# Changing an antibody Fv against a DUF3791 domain-containing protein

The target was a DUF3791 domain-containing protein from Bacteroidales, possibly just one domain of it, and the binder was an antibody Fv with a heavy chain (HC) and a light chain (LC).

Target sequence: MSRDNDISYFVSFCIEQYKKAKGMDGAETASLFFSSGVASYLADNFDVLHTQSRQWLIEEIEAKIEGRESR

Starting design: VH: EVQLVESGGGLVQPGGSLRLSCAASGFSISDYAIHWVRQAPGKGLEWVASIVPLIGYSSYADSVKGRFTISADTSKNTAYLQMNSLRAEDTAVYYCARQRYSDRGGPLGIYFEYWGQGTLVTVSS VL: DIQMTQSPSSLSASVGDRVTITCRASQSISNYLAWYQQKPGKAPKLLIYSASRLDSGVPSRFSGSRSGTDFTLTISSLQPEDFATYYCQQGPGASLTFGQGTKVEIK

Every structure and every shift in binding described here came from computation, and none was measured. Numbering is sequential along each chain, rather than by an antibody scheme.

The starting design sat on the target mainly through its HC. In CDR-H2, HC V52, L54, I55 and Y57 covered a largely aromatic patch that included target F10, F13, F46 and H50. In CDR-H3, HC Q99 hydrogen-bonded to target T51, HC Y101 lay against target S53, HC R104 reached target E59, and HC L108 rested on target V48, L49 and W56. HC D31 formed a salt bridge with target R54, HC A33 touched target T51, and LC Y32 met target V48. This design was the first lead, and each mutant was built on and compared with the current lead.

## HC Y101W + R104G + L108M

Computed binding went down with HC Y101W + R104G + L108M. These changes altered the CDR-H3 side chains facing target S53, E59 and the V48/L49/W56 patch all at once. The mutant could not be placed reliably on the target, so its contacts and the change responsible remained unknown.

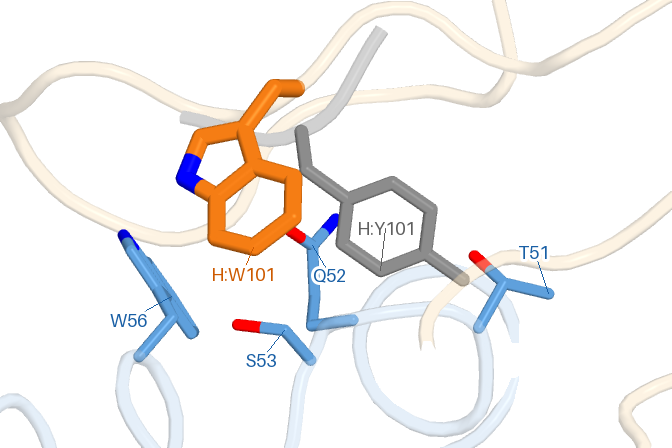
HC Y101W near target T51, Q52, S53 and W56, with the old side chain gray, the new one orange and the target's residues blue. Here and below, any dashes link polar atoms that lie close in one sampled model; only those that persist from model to model count as bonds in the text.

## HC R104H + LC G93H

HC R104H + LC G93H was predicted to be tolerated, and the current lead stayed. Where the arginine had lain against target E59, the histidine packed against and hydrogen-bonded to target E59, E60 and W56, the last through its backbone. LC H93 only grazed target D47, as the glycine had, and HC I55 lost target F10. More hydrogen bonds brought no net gain, perhaps because polar groups must give up water to form them.

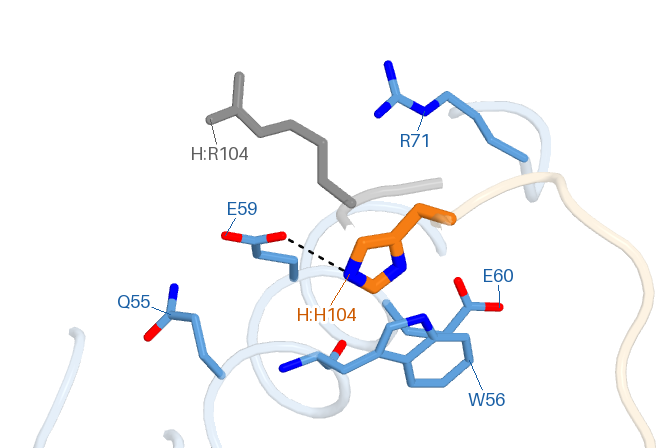
HC R104H beside target Q55, W56, E59, E60 and R71.

## HC V52L + G109I + I110H

HC V52L + G109I + I110H scored below the current lead. HC V52 had fitted against target H50 and T51, while HC G109 and I110 had only skimmed target Q52, D47 and T51. Added bulk or a less flexible CDR-H3 may have hurt, but the mutant's pose was too uncertain to tell.

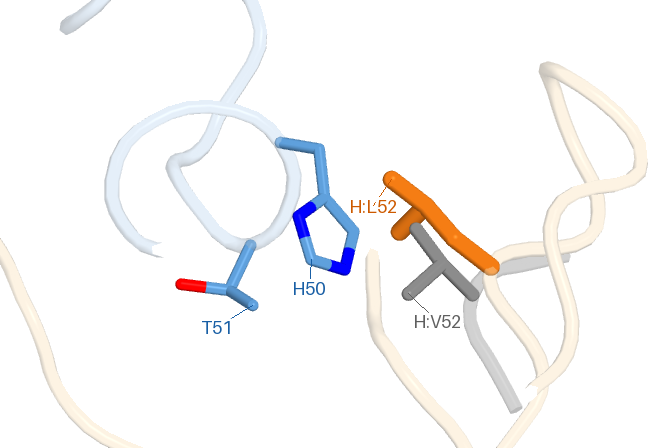
HC V52L next to target H50 and T51.

## LC R53S

Predicted affinity was essentially unchanged by LC R53S, which was not kept. Neither side chain at this CDR-L2 position made a lasting contact with the target. Elsewhere, HC R104 gained a salt bridge with target E60 and HC Q99 lost its packing on target T51.

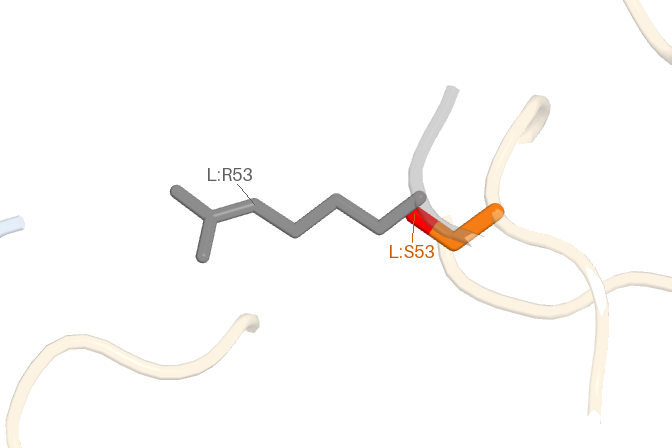
LC R53S, with no target residue close enough to draw.

## LC P92D

LC P92D scored level with the current lead and was set aside. Proline and aspartate alike only brushed target D47 and V48, so the new negative charge was probably too peripheral to matter. HC I55 and Q99 lost their packing on target F10 and T51, respectively, without an evident cost.

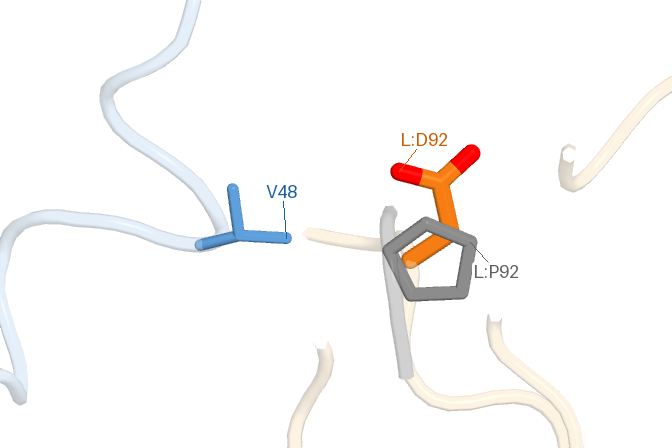
LC P92D near target V48.

## HC Y101Q

Computed binding went up with HC Y101Q, and this mutant became the current lead. The tyrosine had rested on target S53, whereas the glutamine hydrogen-bonded to target Q52. Its neighbour HC S102 also gained a hydrogen bond to target Q52, HC R104 formed a salt bridge with target E59, and HC L54 reached target S53, although HC I55 lost target F10. A flexible amide probably suited this polar target loop better than a bulky ring.

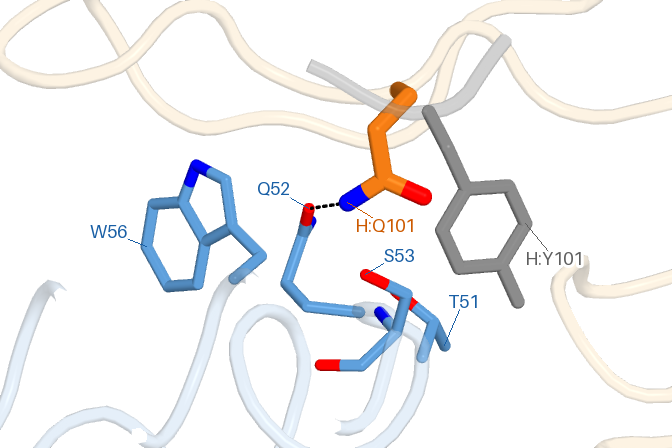
HC Y101Q among target T51, Q52, S53 and W56.

## HC P107E

HC P107E was predicted to destabilize the complex. Neither residue held a contact with the target, and the only new interaction was a hydrogen bond from HC Q101 to the backbone of target S53, so the contacts did not explain the loss. The proline may have helped shape CDR-H3, or the added charge may have been unwelcome near an acidic surface.

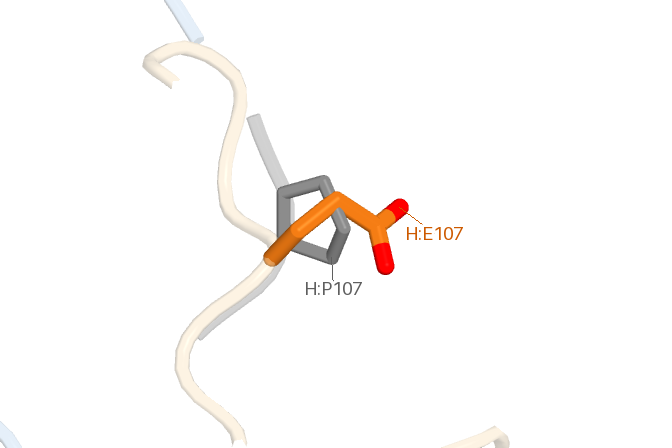
HC P107E, with no target residue within drawing range.

## HC R104D

Predicted affinity decreased with HC R104D. The arginine had packed against target E59 and formed a salt bridge with it, while the aspartate put a negative charge beside that same carboxylate. Repulsion was the likely cause, since the uncharged histidine had been tolerated here. New packing of HC Q101 on target S53 and HC L108 on target Q52 did not compensate.

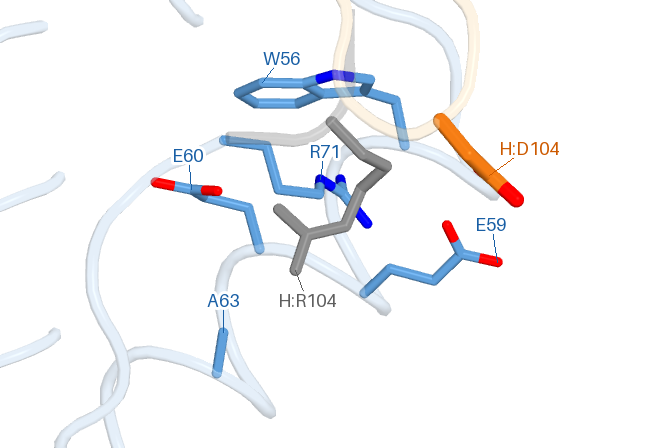
HC R104D with target W56, E59, E60, A63 and R71.

## HC Y57K + L108F + LC G93N

HC Y57K + L108F + LC G93N was predicted to be damaging. HC Y57 had hydrogen-bonded to target D6 and packed on target D6, F46 and H50; the lysine formed a salt bridge with the first and still lay on the other two. HC F108 kept the leucine's contacts and added target Y41 and N45. LC N93 made no lasting contact, and HC S102 lost its packing on target W56. A charge beside aromatic rings or a crowded CDR-H3 could have been costly, but the changes were not separated.

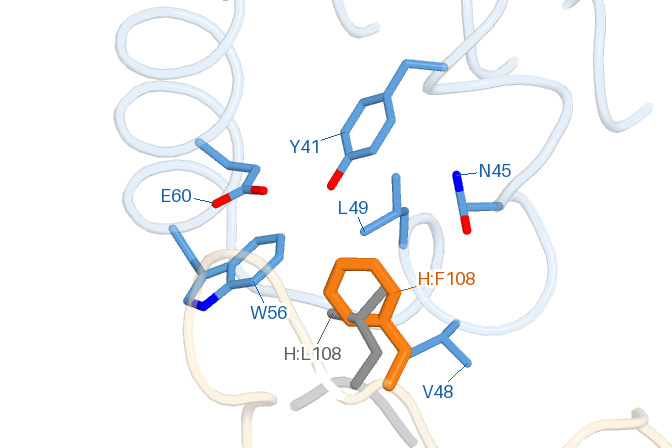
HC L108F with target Y41, N45, V48, L49, W56 and E60.

## HC I55R + R104S + LC G93W

Computed binding went down sharply with HC I55R + R104S + LC G93W. The mutant replaced the isoleucine on target F13 and H50 with a charged residue, removed the arginine paired with target E59, and put a large ring where glycine had grazed target D47. Any of these could have contributed, and no dependable pose emerged to distinguish them.

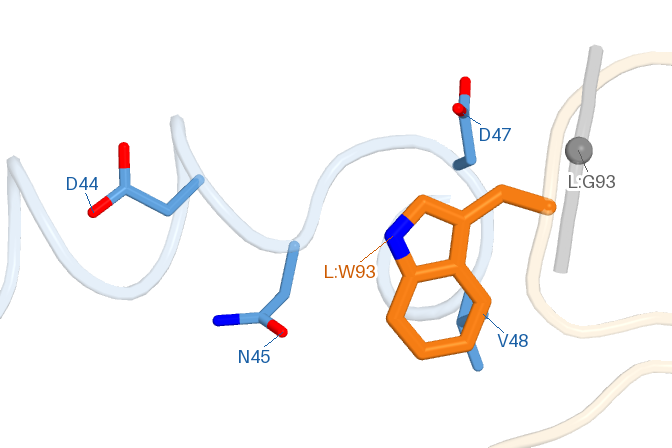
LC G93W near target D44, N45, D47 and V48, with the mutant laid onto the earlier design's pose.

## HC Y57I

HC Y57I was predicted to stabilize the complex and was carried forward. The isoleucine still packed on target D6, F46 and H50, though the tyrosine's hydrogen bond to target D6 was gone and HC L54 lost target S53. That bond was evidently dispensable, and a compact nonpolar side chain may simply have fitted better. This reading also agreed with the lysine mutant, where a salt bridge to target D6 had not prevented a predicted loss.

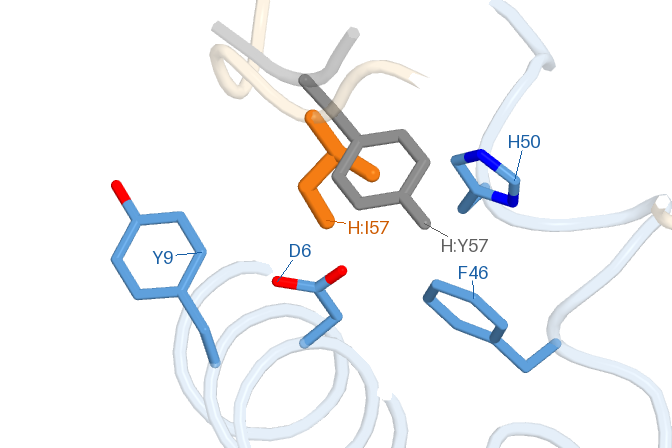
HC Y57I against target D6, Y9, F46 and H50.

## LC G93S

Computed binding held steady with LC G93S, so the current lead remained. Serine, like glycine, made only glancing contact with target D47, and no other contact shifted.

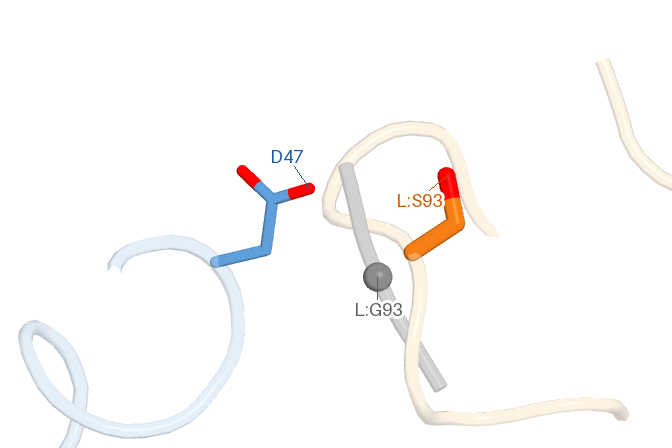
LC G93S beside target D47.

## HC L54A + L108P + LC A94F

Predicted affinity increased with HC L54A + L108P + LC A94F, and all three changes were kept. HC A54 gave up most of the leucine's contact with target F13 and R54. HC P108 retained target V48, L49 and W56 and added target Q52, while LC F94 merely brushed target D47. The backbone hydrogen bonds rearranged too: HC G109 gained one to target Q52, and HC S102 lost those to target Q52 and W56. Proline may have fixed CDR-H3 in a useful shape, but no mutant isolated its effect.

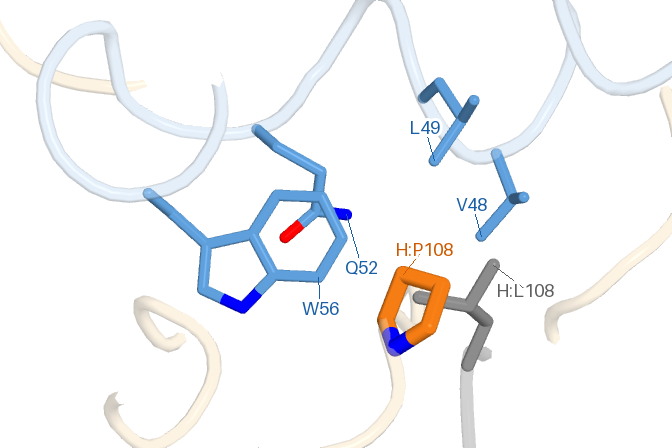
HC L108P against target V48, L49, Q52 and W56.

## HC V52A + S102Y

HC V52A + S102Y scored far below the current lead. HC A52 scarcely reached target H50 and T51, which the valine had covered. HC S102 had hydrogen-bonded to target Q52 and packed on target W56, whereas the tyrosine made only a backbone hydrogen bond to the latter. HC I55 shifted from target H50 toward Y9 and F10, and HC D103 and P108 lost contacts with target W56 and Q52, respectively. Both loops seemed disturbed, and either change could have mattered.

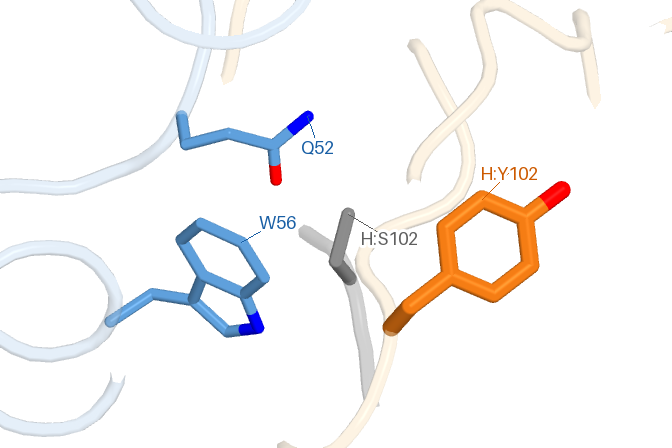
HC S102Y near target Q52 and W56.

## HC S102H

HC S102H was predicted to be severely damaging. The histidine still packed on target W56 but lacked the serine's hydrogen bond to target Q52, and HC I110 lost target V48. Gains by HC I55 on target Y9 and LC F94 on target H50 and T51 did not offset this. Together with the tyrosine mutant, this single change suggested that the site needed a small hydrogen-bonding side chain and had little room for a ring.

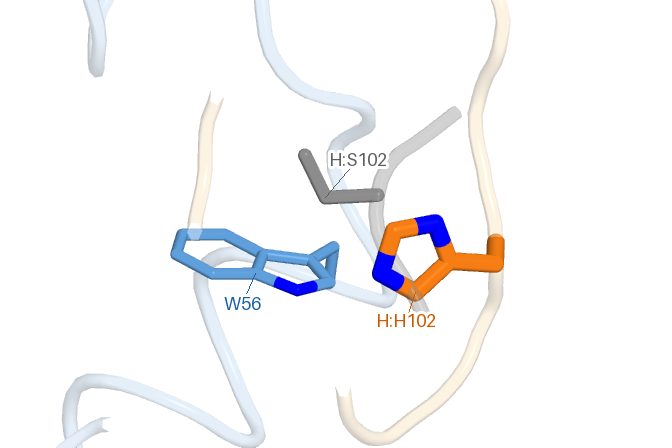
HC S102H beside target W56, with the old binder laid onto the new pose.

## HC S58Y + R104Y

HC S58Y + R104Y left predicted affinity about where it was, and neither change was kept. HC Y58 lost the serine's faint contact with target D6. HC Y104 exchanged the salt bridge for packing on target Q55, W56 and E59. New hydrogen bonds linked HC Q101 to target S53, and HC G105 and LC R53 to the backbone of target R71. As with histidine, a ring at HC 104 seemed able to stand in for the positive charge.

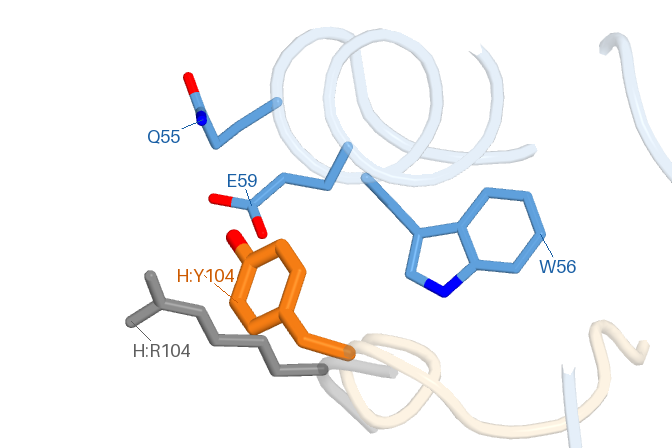
HC R104Y against target Q55, W56 and E59.

## LC P92N + G93S

LC P92N + G93S was predicted to be advantageous and became the current lead. LC N92 remained at the fringe of target D47 and V48, but LC S93 now packed on target D47. LC Y32 gained packing on target V48, and LC F94 on target H50 and T51. Replacing the proline may have let CDR-L3 settle closer. LC G93S alone had been neutral, but that was before LC F94 was present, so the gain could not be assigned to the asparagine alone.

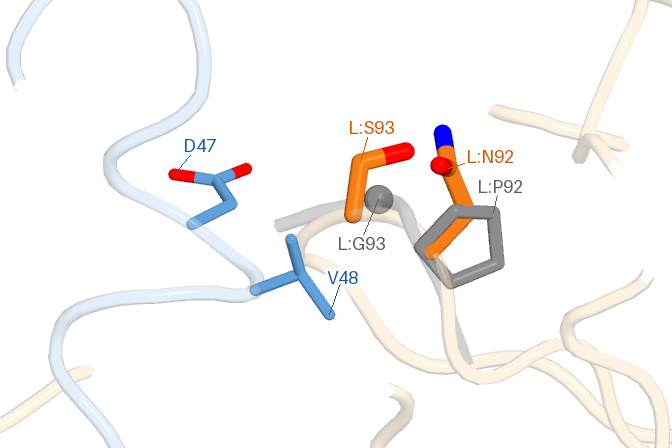
LC P92N + G93S near target D47 and V48.

## HC V52S + I55L + I110R

Computed binding went down with HC V52S + I55L + I110R. HC S52 still met target H50 and T51, though with less nonpolar surface. HC L55 kept target Y9 and F13 but traded H50 for F10, and HC R110 kept target V48 while adding a hydrogen bond to target T51. Despite some new packing nearby, the backbone hydrogen bonds from HC G106 to target W56 and HC G109 to target Q52 disappeared, as did the packing of LC S93 on target D47. Those losses may explain the result, without singling out one change.

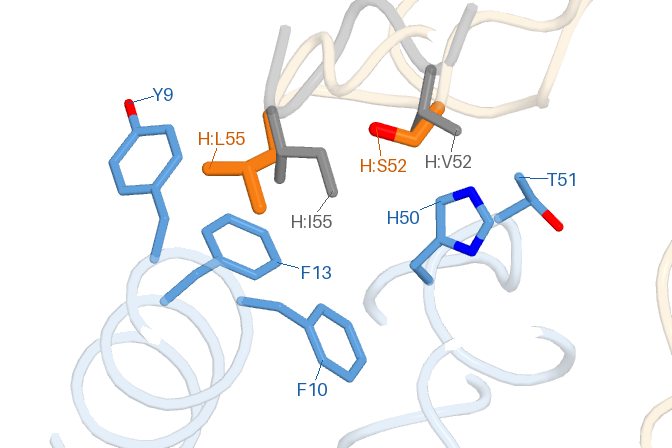
HC I55L + V52S with target Y9, F10, F13, H50 and T51.

## The best design and what the target wants

The best design carried HC L54A + Y57I + Y101Q + L108P and LC P92N + G93S + A94F. It scored far above the starting design, and its interface was predicted with confidence.

Final design: VH: EVQLVESGGGLVQPGGSLRLSCAASGFSISDYAIHWVRQAPGKGLEWVASIVPAIGISSYADSVKGRFTISADTSKNTAYLQMNSLRAEDTAVYYCARQRQSDRGGPPGIYFEYWGQGTLVTVSS VL: DIQMTQSPSSLSASVGDRVTITCRASQSISNYLAWYQQKPGKAPKLLIYSASRLDSGVPSRFSGSRSGTDFTLTISSLQPEDFATYYCQQGNSFSLTFGQGTKVEIK

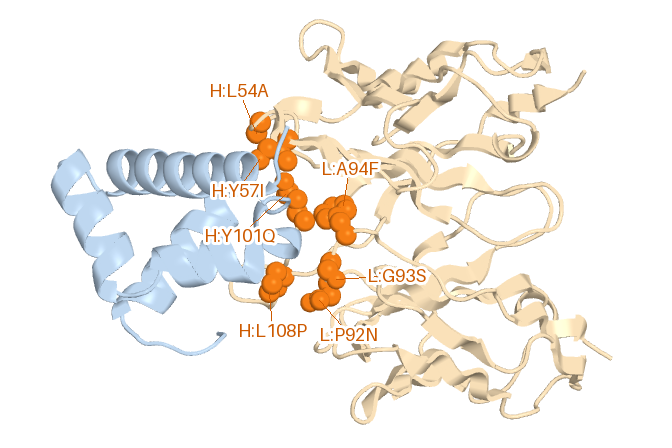
The whole final complex, with the target pale blue, the binder pale orange and the side chains that differ from the start as orange spheres.

The predictions favored branched nonpolar side chains in CDR-H2, with HC V52, I55 and I57 covering target H50 and the surrounding Y9, F13, F46 and T51. Isoleucine beat tyrosine at HC 57. Every mutant that altered HC V52 or I55 scored lower, though each carried other changes.

Along target T51, Q52 and W56, the predictions favored modest polar side chains and a close backbone fit. HC Q99 and S102 supplied side-chain hydrogen bonds, HC D103, G106 and G109 supplied backbone ones, and glutamine outperformed tyrosine at HC 101. Beside them, HC P108 lay on target V48, L49 and W56, with HC I110 and LC Y32 also covering target V48. LC S93 and F94 completed the interface at target D47, H50 and T51.

Opposite target E59, arginine suited HC 104, and histidine or tyrosine appeared tolerable. The predictions argued against a negative charge there, a ring at HC 102 and glutamate in place of HC P107. Extra contacts alone were a poor guide, and the designs with the best predicted binding kept nonpolar cover around target H50 while holding CDR-H3 against target Q52 and W56.